# Antibody Fv variants against a DUF4286 family protein

The target is a DUF4286 family protein from Ignavibacteriota.

Target sequence: MIRYNVSVSVPQDLVGEWESWMREKHIADVVATGKFISAQLWRVLEPESADSVQFSVEYTAENLAEYEEYRAKYAPALQADHTTIFGTRVTASRRVLSEIQQW

Starting Fv, numbered sequentially along each chain: VH: EVQLVQSGAEVKKPGASVKVSCKASGYTFTKYMMSWVRQAPGQRLEWMGYIIRDDSMIKYNEKFTGRVTITRDTSASTAYMELSSLRSEDTAVYYCARGRPIVEDSDEDDKEYWGQGTLVTVSS VL: DIQMTQSPSSLSASVGDRVTITCRASQDVGKRLNWYQQKPGKAPKLLLYYASNLESGVPSRFSGSGSGTDYTLTISSLQPEDFATYFCQQDLGPEYTFGGGTKVEIK

This is the structural model for those sequences.
Amino acid sequence: MIRYNVSVSVPQDLVGEWESWMREKHIADVVATGKFISAQLWRVLEPESADSVQFSVEYTAENLAEYEEYRAKYAPALQADHTTIFGTRVTASRRVLSEIQQW
Amino acid sequence: EVQLVQSGAEVKKPGASVKVSCKASGYTFTKYMMSWVRQAPGQRLEWMGYIIRDDSMIKYNEKFTGRVTITRDTSASTAYMELSSLRSEDTAVYYCARGRPIVEDSDEDDKEYWGQGTLVTVSS
Amino acid sequence: DIQMTQSPSSLSASVGDRVTITCRASQDVGKRLNWYQQKPGKAPKLLLYYASNLESGVPSRFSGSGSGTDYTLTISSLQPEDFATYFCQQDLGPEYTFGGGTKVEIK
Repeated sequence: MIRYNVSVSVPQDLVGEWESWMREKHIADVVATGKFISAQLWRVLEPESADSVQFSVEYTAENLAEYEEYRAKYAPALQADHTTIFGTRVTASRRVLSEIQQW
Repeated sequence: EVQLVQSGAEVKKPGASVKVSCKASGYTFTKYMMSWVRQAPGQRLEWMGYIIRDDSMIKYNEKFTGRVTITRDTSASTAYMELSSLRSEDTAVYYCARGRPIVEDSDEDDKEYWGQGTLVTVSS
Repeated sequence: DIQMTQSPSSLSASVGDRVTITCRASQDVGKRLNWYQQKPGKAPKLLLYYASNLESGVPSRFSGSGSGTDYTLTISSLQPEDFATYFCQQDLGPEYTFGGGTKVEIK
């Protein structure tokens, strides 16, 4: 199992719009690529920030090849969608994780 | 071959409800988004909503919030759109459409397909 | 809502003419712009997606261009089967919206 994690910092005044677009459009688009078997949207409760809300978007791919195809073929256009709406005011960092063990 | 076959034309009175069906064939029904679009006579197309993967991934146009319900029966490869509290301005042709997948499946056509349309007439 | 404005609303042209139709979005749609053809009594047919990508089976005389808010559909040499109404549509979302259409008529 591969976990694709997108950590997102959203200014307080954009939280409503960002969360709505993510839940109602963007995550569905990412899932529709067929490269992820599941997706989760998490709000980070700790640490807190006065100026922004932190979110974690977690996609699960069956294997690394599926993620790599997503990155090569689909990610540029889907990330451009986000940038078109939110510009640089919403920032993101990304990690790709390989599962070592599950309990 | 991919086909979307819709239920027949309907005449309704104001205040009633209509449920339009869209039976899909020729592809893996659950892999694709199904959208609903309407067109009143002489007017532009108007997107009503979509359903993708399962009932938890549904989006409605806010214009229709509270009046439209989009569902599907995966065992019958059939999508449904129900519009309640009908008004005369709801007179339109209603279409289902299978969107292009973002991913191209090697065994399936990646084109967008539309049903033939269902005329719903709302009159007293 | 992202509003889509097409120009012109109608045009007259002859077979062989080059036809250009424009679409303006009320905000940047990031090339999430599609073009449809519709003939009377028929469902719409997708011609172009993501501003410039040709749908399978659509003739190469159709092309699209643009970015940001301004997009163009071009038919390089109009054929008899191309007399129809053409719509743009944005799918950046969360609401999808269509243009008012451009009717291409025989001159």

All structures and binding effects here are model predictions, and experiments might show something different.

## Heavy Y50V

Between the parent, which is the best design so far, and the heavy Y50V variant, the better predicted binder is the parent, by a wide margin. Heavy Tyr50, in CDR-H2, hydrogen-bonds to the backbone of target Glu24. Valine is much shorter and has no hydroxyl, and the variant cannot be placed reliably on the target. The loss of both reach and hydrogen bonding is a likely cause.

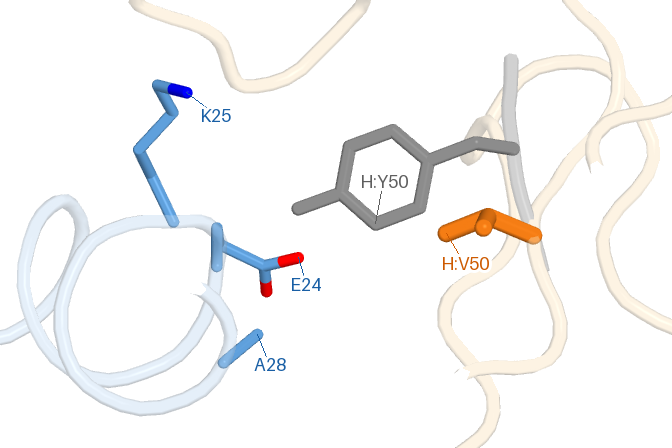
Heavy Y50V near target Glu24, Lys25 and Ala28, with the old side chain in gray, the new one in orange and target residues in blue. Dashes in these pictures mark polar contacts in a single prediction; the text goes by what most predictions agree on, which may be fewer bonds.

## Heavy Y50R

When heavy Y50R is applied, binding to the target should weaken sharply. Arginine is long and can donate hydrogen bonds, yet no dependable binding mode emerges when it replaces the tyrosine that reaches the target Glu24 backbone. Length and a donor are apparently not enough. The site may need a rigid, neutral ring to hold that donor in place.

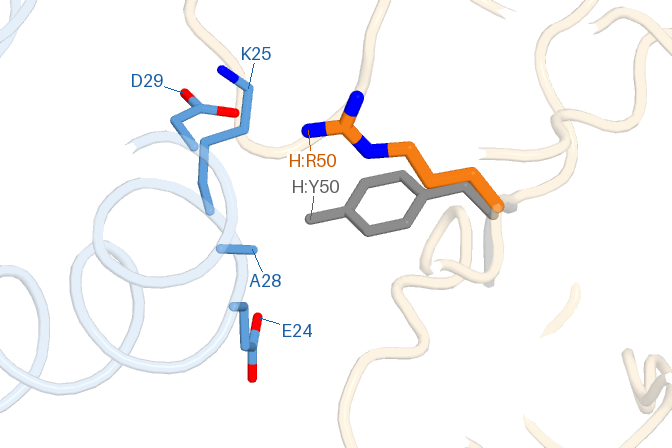
Heavy Y50R overlaid on the parent's pose, with target Glu24, Lys25, Ala28 and Asp29.

## Light R32L

The predicted verdict on light R32L is greatly reduced binding. Light Arg32, in CDR-L1, lies against target Asp81 and forms a salt bridge with it. Leucine offers that carboxylate only hydrocarbon, and the modelled complex becomes uncertain. This acidic part of the target probably needs a positive partner.

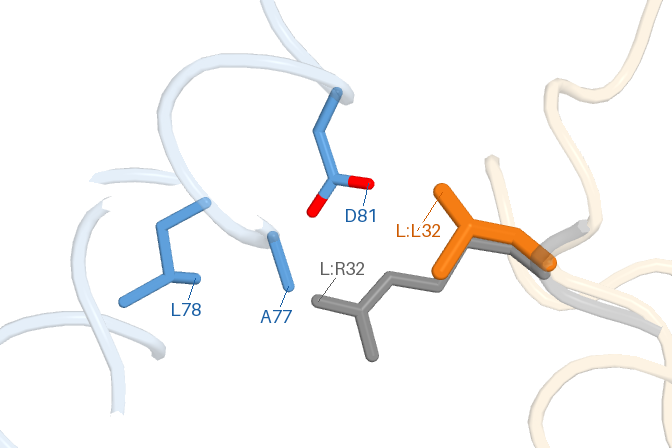
Light R32L overlaid on the parent's pose, with target Ala77, Leu78 and Asp81.

## Light G30D/L92I/G93N

Light G30D/L92I/G93N is evaluated next, and the result is a far looser predicted binder than the parent. Light Leu92, in CDR-L3, rests against target Asp81, Thr84 and Ile85, while its backbone hydrogen-bonds to Trp21. Light Gly30 only grazes target Thr84, and light Gly93 grazes Trp21 and Lys25.

The variant has no trustworthy placement. Isoleucine branches closer to the backbone than leucine and may fit poorly, or the new aspartate may be repelled by target Asp81. With the replacements made together, none can be singled out.

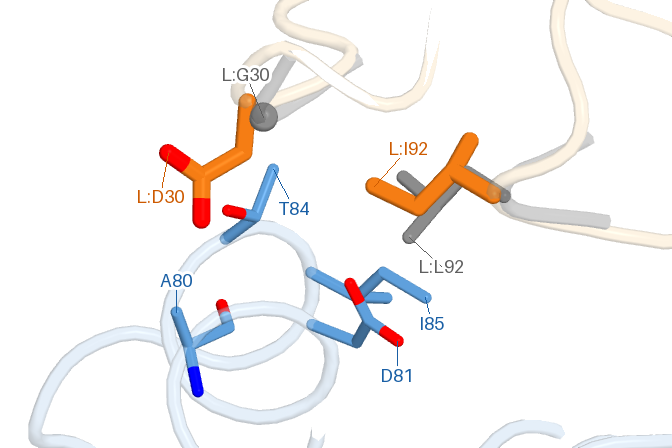
Light L92I and G30D overlaid on the parent's pose, with target Ala80, Asp81, Thr84 and Ile85.

## Heavy G99I

The heavy G99I change seems to help predicted binding. Neither glycine nor isoleucine at this CDR-H3 position makes a lasting contact with the target, but the Fv shifts its seating. Further along the loop, heavy Pro101 gains contact with target Tyr74, heavy Ile102 with Leu78, and heavy Val103 with Lys73. Light Pro94 loses its packing against target Trp21.

The benefit is therefore likely to be indirect. A branched side chain in place of flexible glycine may restrict the loop to a shape that suits the target helix. The variant becomes the parent.

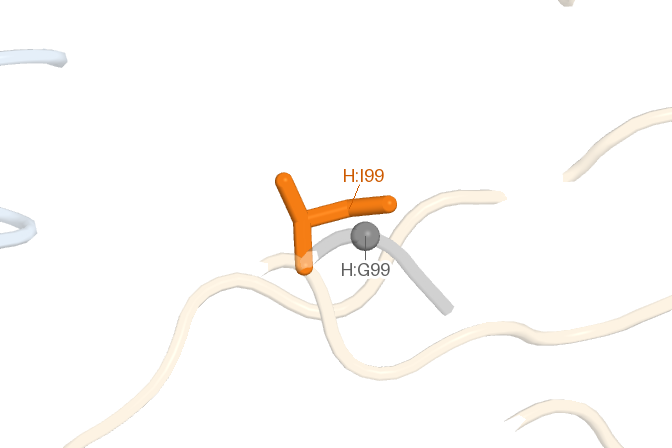
Heavy G99I, with no target residue close enough to be shown.

## Heavy M33L/P101A/I102R

Against this target, the heavy M33L/P101A/I102R variant is predicted to be a much worse binder than the parent. Heavy Met33, in CDR-H1, touches target Ala32. Heavy Pro101 sits against target Thr33 and Tyr74, and heavy Ile102 against Asp29 and Leu78.

The variant finds no convincing orientation. Alanine gives up proline's rigidity, and arginine brings charge to a partly hydrophobic site, although target Asp29 is a possible partner. Either could matter, as could the branching of leucine.

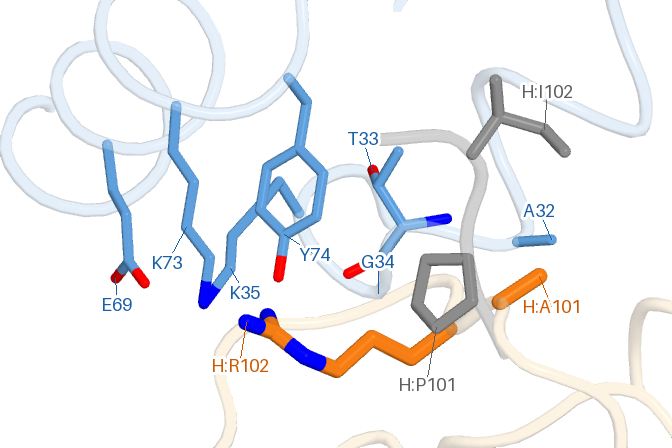
Heavy I102R and P101A overlaid on the parent's pose, with target residues including Ala32, Thr33, Lys73 and Tyr74.

## Light G93D

Of the parent and the light G93D variant, neither is clearly the better predicted binder. Like the glycine, light Asp93 only brushes target Lys25, and no salt bridge forms. Heavy Met33 gains contact with target Ala28, and light Pro94 with Glu24 and Lys25, without an evident benefit. The position tolerates a side chain, but the parent keeps glycine.

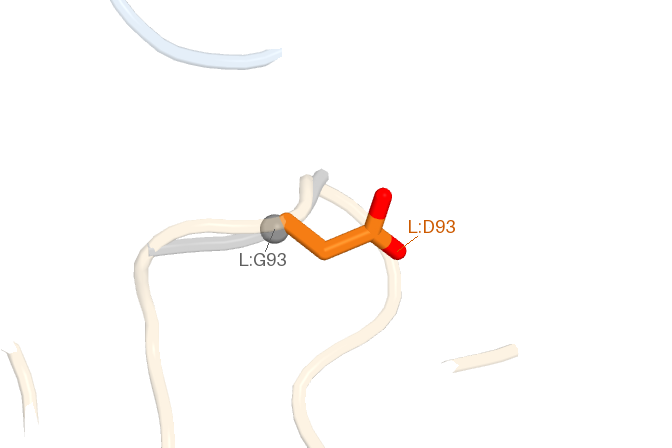
Light G93D, with no target residue near enough to be drawn.

## Heavy Y50L/P101E and light Y96R

With heavy Y50L/P101E and light Y96R applied, binding should weaken greatly. In the parent, heavy Tyr50 bonds to the target Glu24 backbone and touches Ala28, and heavy Pro101 meets Thr33 and Tyr74. Light Tyr96, in CDR-L3, lies along target Lys25 and hydrogen-bonds to it.

No reliable complex is obtained. Losing heavy Tyr50 could be sufficient, given the single replacements there. However, arginine also puts a positive charge beside target Lys25, and glutamate removes the proline ring, so the cause remains unresolved.

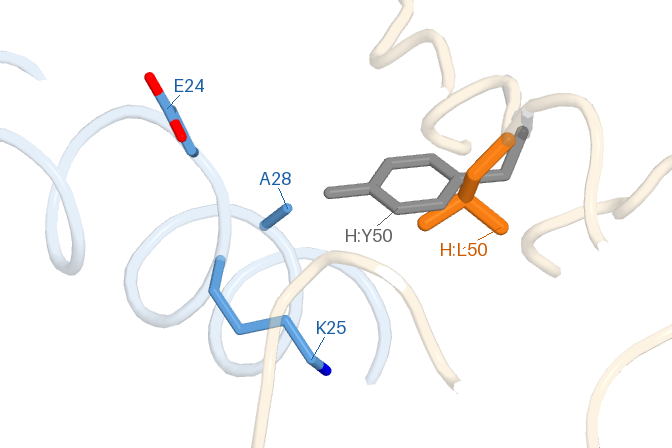
Heavy Y50L overlaid on the parent's pose, with target Glu24, Lys25 and Ala28.

## Heavy R53E

For heavy R53E, the computed verdict is much reduced binding. Heavy Arg53, in CDR-H2, leans on target Val31 and hydrogen-bonds to the backbone of Ile37, in a strand. Glutamate is shorter, oppositely charged and unable to donate a hydrogen bond to a backbone carbonyl. The variant's position on the target is left uncertain, which suggests that this site favors arginine's reach and polar tip.

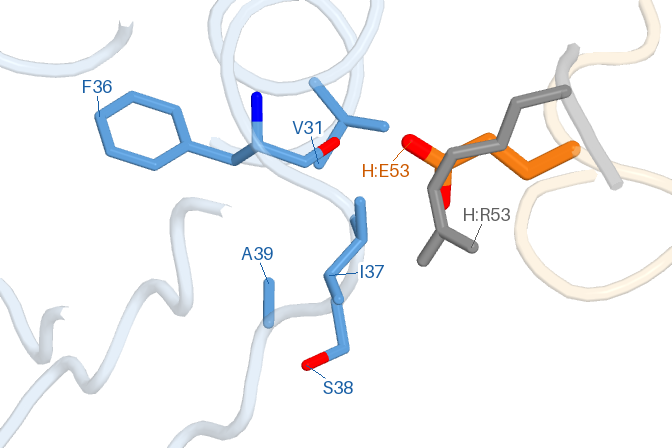
Heavy R53E overlaid on the parent's pose, with target Val31, Phe36, Ile37, Ser38 and Ala39.

## Heavy I52V/P101L and light G93E

Evaluating heavy I52V/P101L with light G93E gives a looser predicted binder than the parent. In CDR-H2, heavy Val52 keeps the isoleucine's contacts with target Ala28 and Ala32 and adds Val31. Heavy Leu101 still meets target Tyr74 but trades Thr33 for Ala32. Light Glu93 reaches target Ile85, where glycine only skimmed Lys25, and light Pro94 gains contact with Lys25.

Meanwhile, heavy Glu104 loses contact with target Ala77, and heavy Asp110 loses its hydrogen bond to Tyr74. Both losses lie in CDR-H3, so removing the proline may have disturbed the loop, though this variant cannot establish that.

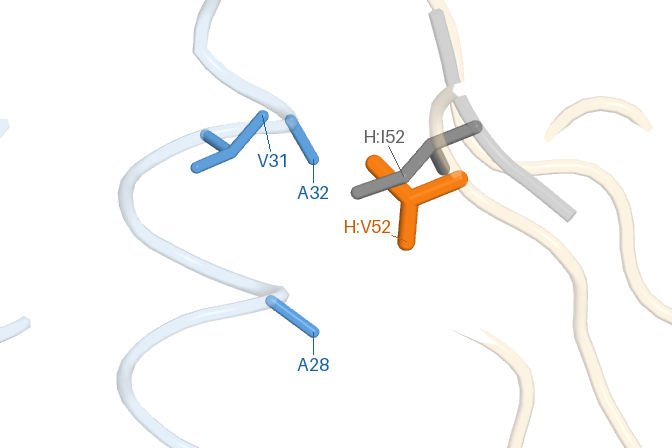
Heavy I52V with target Ala28, Val31 and Ala32.

## Heavy D105E

The heavy D105E change seems to do little to predicted binding. Aspartate at this CDR-H3 position makes only glancing contact with target Lys73, and so does glutamate. The extra methylene does not produce a salt bridge, and the parent is kept.

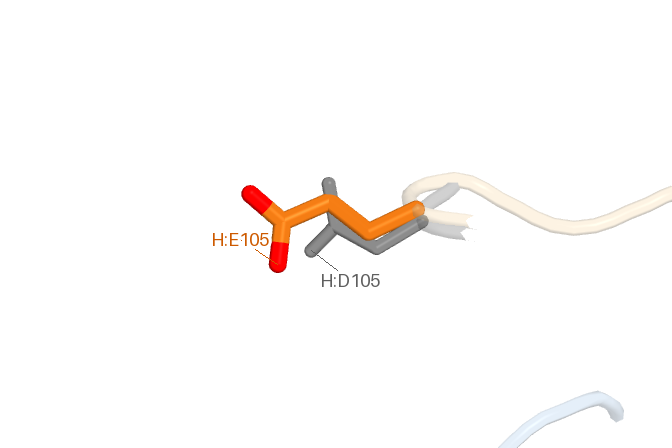
Heavy D105E, with no target residue within drawing distance.

## Heavy E104T and light G93F/P94E

The variant with heavy E104T and light G93F/P94E is expected to bind the target better than the parent. Light Phe93 settles against target Ile85, a hydrophobic pairing that glycine cannot offer. Light Glu94 lies against target Glu24, whereas the proline was only marginally in touch with Trp21, Glu24 and Lys25. Heavy Thr104 has less contact with target Ala77 than the glutamate had, and heavy Arg53 loses its hydrogen bond to the Ile37 backbone.

The phenylalanine is a plausible contributor, while two neighboring glutamates are not an obvious advantage. No replacement is tested alone, so the credit belongs to the set, and all three are carried forward.

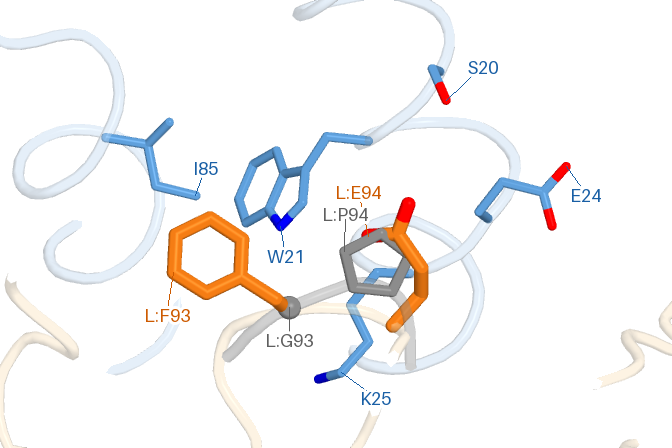
Light P94E and G93F with target Ser20, Trp21, Glu24, Lys25 and Ile85.

## Heavy I52V

Of the parent and the heavy I52V variant, the better predicted binder is the variant. Heavy Ile52 touches target Ala28, Val31 and Ala32. Valine gives up Ala28 and keeps the others, and the adjacent heavy Arg53 recovers its hydrogen bond to the target Ile37 backbone. A slightly smaller hydrophobic side chain may let CDR-H2 sit more comfortably against the helix.

The same replacement appeared in the poorer variant with heavy P101L and light G93E, where its companions or the different parent may have masked its value. This time it is carried forward.

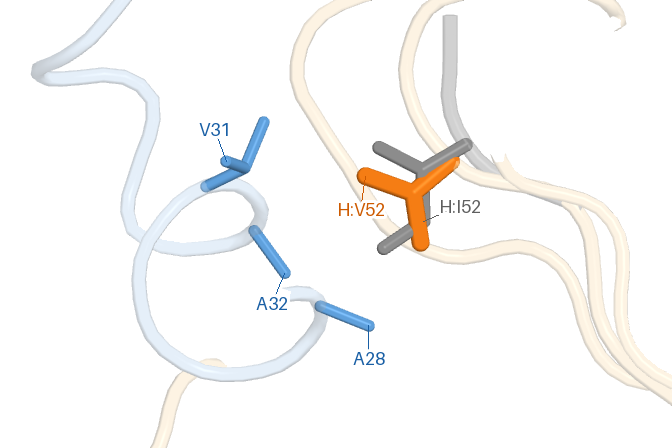
Heavy I52V beside target Ala28, Val31 and Ala32.

## Light G30H

When light G30H is applied, binding should weaken. Histidine makes fuller contact with target Thr84 than glycine does, but light Leu92 loses its own contact with that residue. The ring seems to compete with an existing interaction, so the parent keeps glycine.

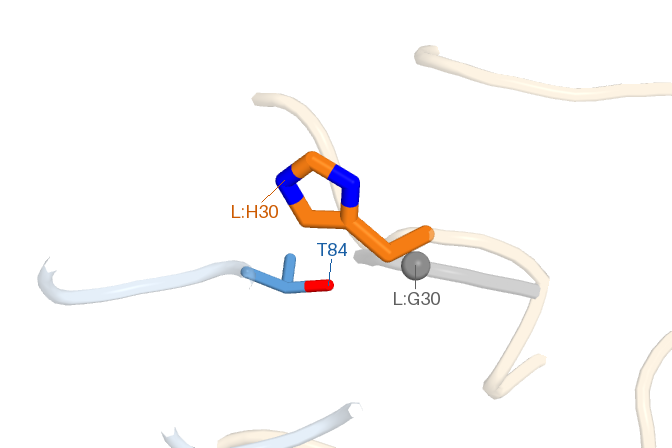
Light G30H with target Thr84.

## Heavy R53V

The modelled verdict on heavy R53V is sharply reduced binding. Heavy Arg53 both lies against target Ile37 and hydrogen-bonds to its backbone. With valine, as with glutamate, the complex has no well-defined arrangement, so avoiding a negative charge is not enough. An earlier parent improved despite losing the hydrogen bond, which suggests that arginine's length or charge also matters.

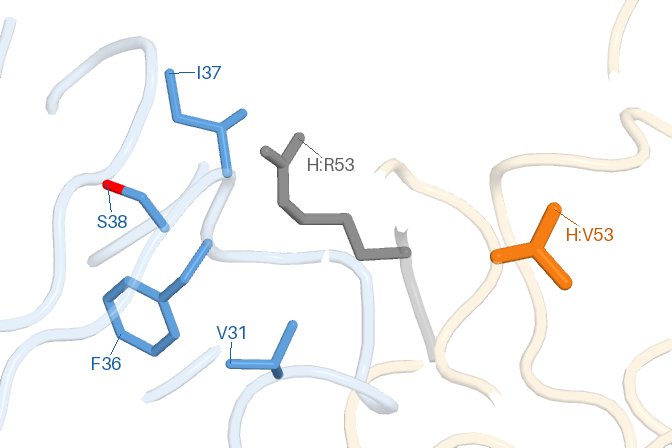
Heavy R53V overlaid on the parent's pose, with target Val31, Phe36, Ile37 and Ser38.

## Heavy V103E

Heavy V103E, once evaluated, gives about as tight a predicted binder as the parent. Heavy Val103 rests against target Lys73 and Tyr74. Glutamate keeps the Tyr74 contact and forms a salt bridge with Lys73. The cost of taking the charged groups partly out of water may cancel that gain, and valine stays.

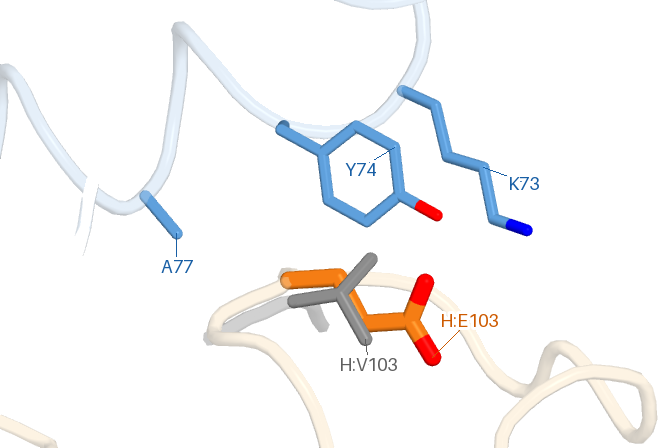
Heavy V103E with target Lys73, Tyr74 and Ala77.

## The resulting design

The best design carries heavy I52V/G99I/E104T and light G93F/P94E. It is predicted to bind far better than the starting Fv, through a confidently modelled interface.

Final sequence: VH: EVQLVQSGAEVKKPGASVKVSCKASGYTFTKYMMSWVRQAPGQRLEWMGYIVRDDSMIKYNEKFTGRVTITRDTSASTAYMELSSLRSEDTAVYYCARIRPIVTDSDEDDKEYWGQGTLVTVSS VL: DIQMTQSPSSLSASVGDRVTITCRASQDVGKRLNWYQQKPGKAPKLLLYYASNLESGVPSRFSGSGSGTDYTLTISSLQPEDFATYFCQQDLFEEYTFGGGTKVEIK

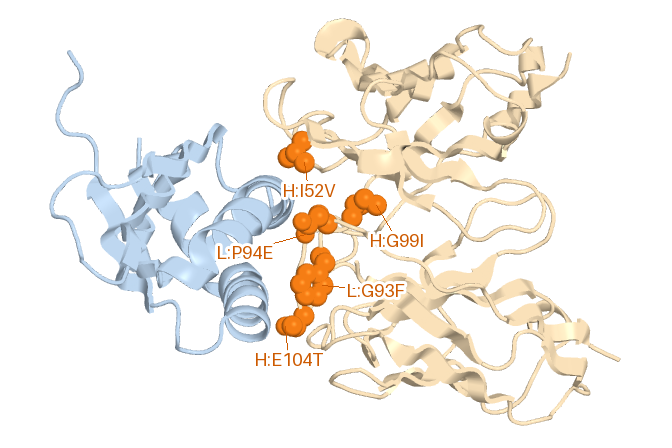
The whole final complex, with the target in pale blue, the Fv in pale orange and side chains that differ from the start as orange spheres.

## What the predictions favor

Along the target helix from Glu24 to Ala32, the predictions favor a tyrosine at heavy 50 to reach the Glu24 backbone and a compact hydrophobic valine at heavy 52. The adjoining strand favors a long arginine at heavy 53 against Ile37. Heavy Met57 covers target Ile27, Ala28 and Val31, and heavy Lys59 pairs with Glu24, though neither is varied here.

Around target Lys73, Tyr74 and Leu78, the favored CDR-H3 has isoleucine at heavy 99, apparently shaping the loop, and nonpolar contacts from heavy Pro101, Ile102 and Val103. Heavy Asp107 and Asp110 already form salt bridges with target Lys73, and glutamate at heavy 103 or 105 adds no clear benefit.

In the light chain, a positive Arg32 is favored, bridging to target Asp29 and Asp81. Light Leu92 and Phe93 cover target Ile85, light Tyr96 lies along Lys25, and the backbones of light 91 and 92 hydrogen-bond to Lys25 and Trp21. Evidence for these CDR-L3 side chains comes only from contacts and combined replacements.

The predictions argue against replacing heavy Tyr50, heavy Arg53 or light Arg32, and against adding bulk at light 30. Heavy Pro101 also deserves caution, since every combination that removes it fares worse.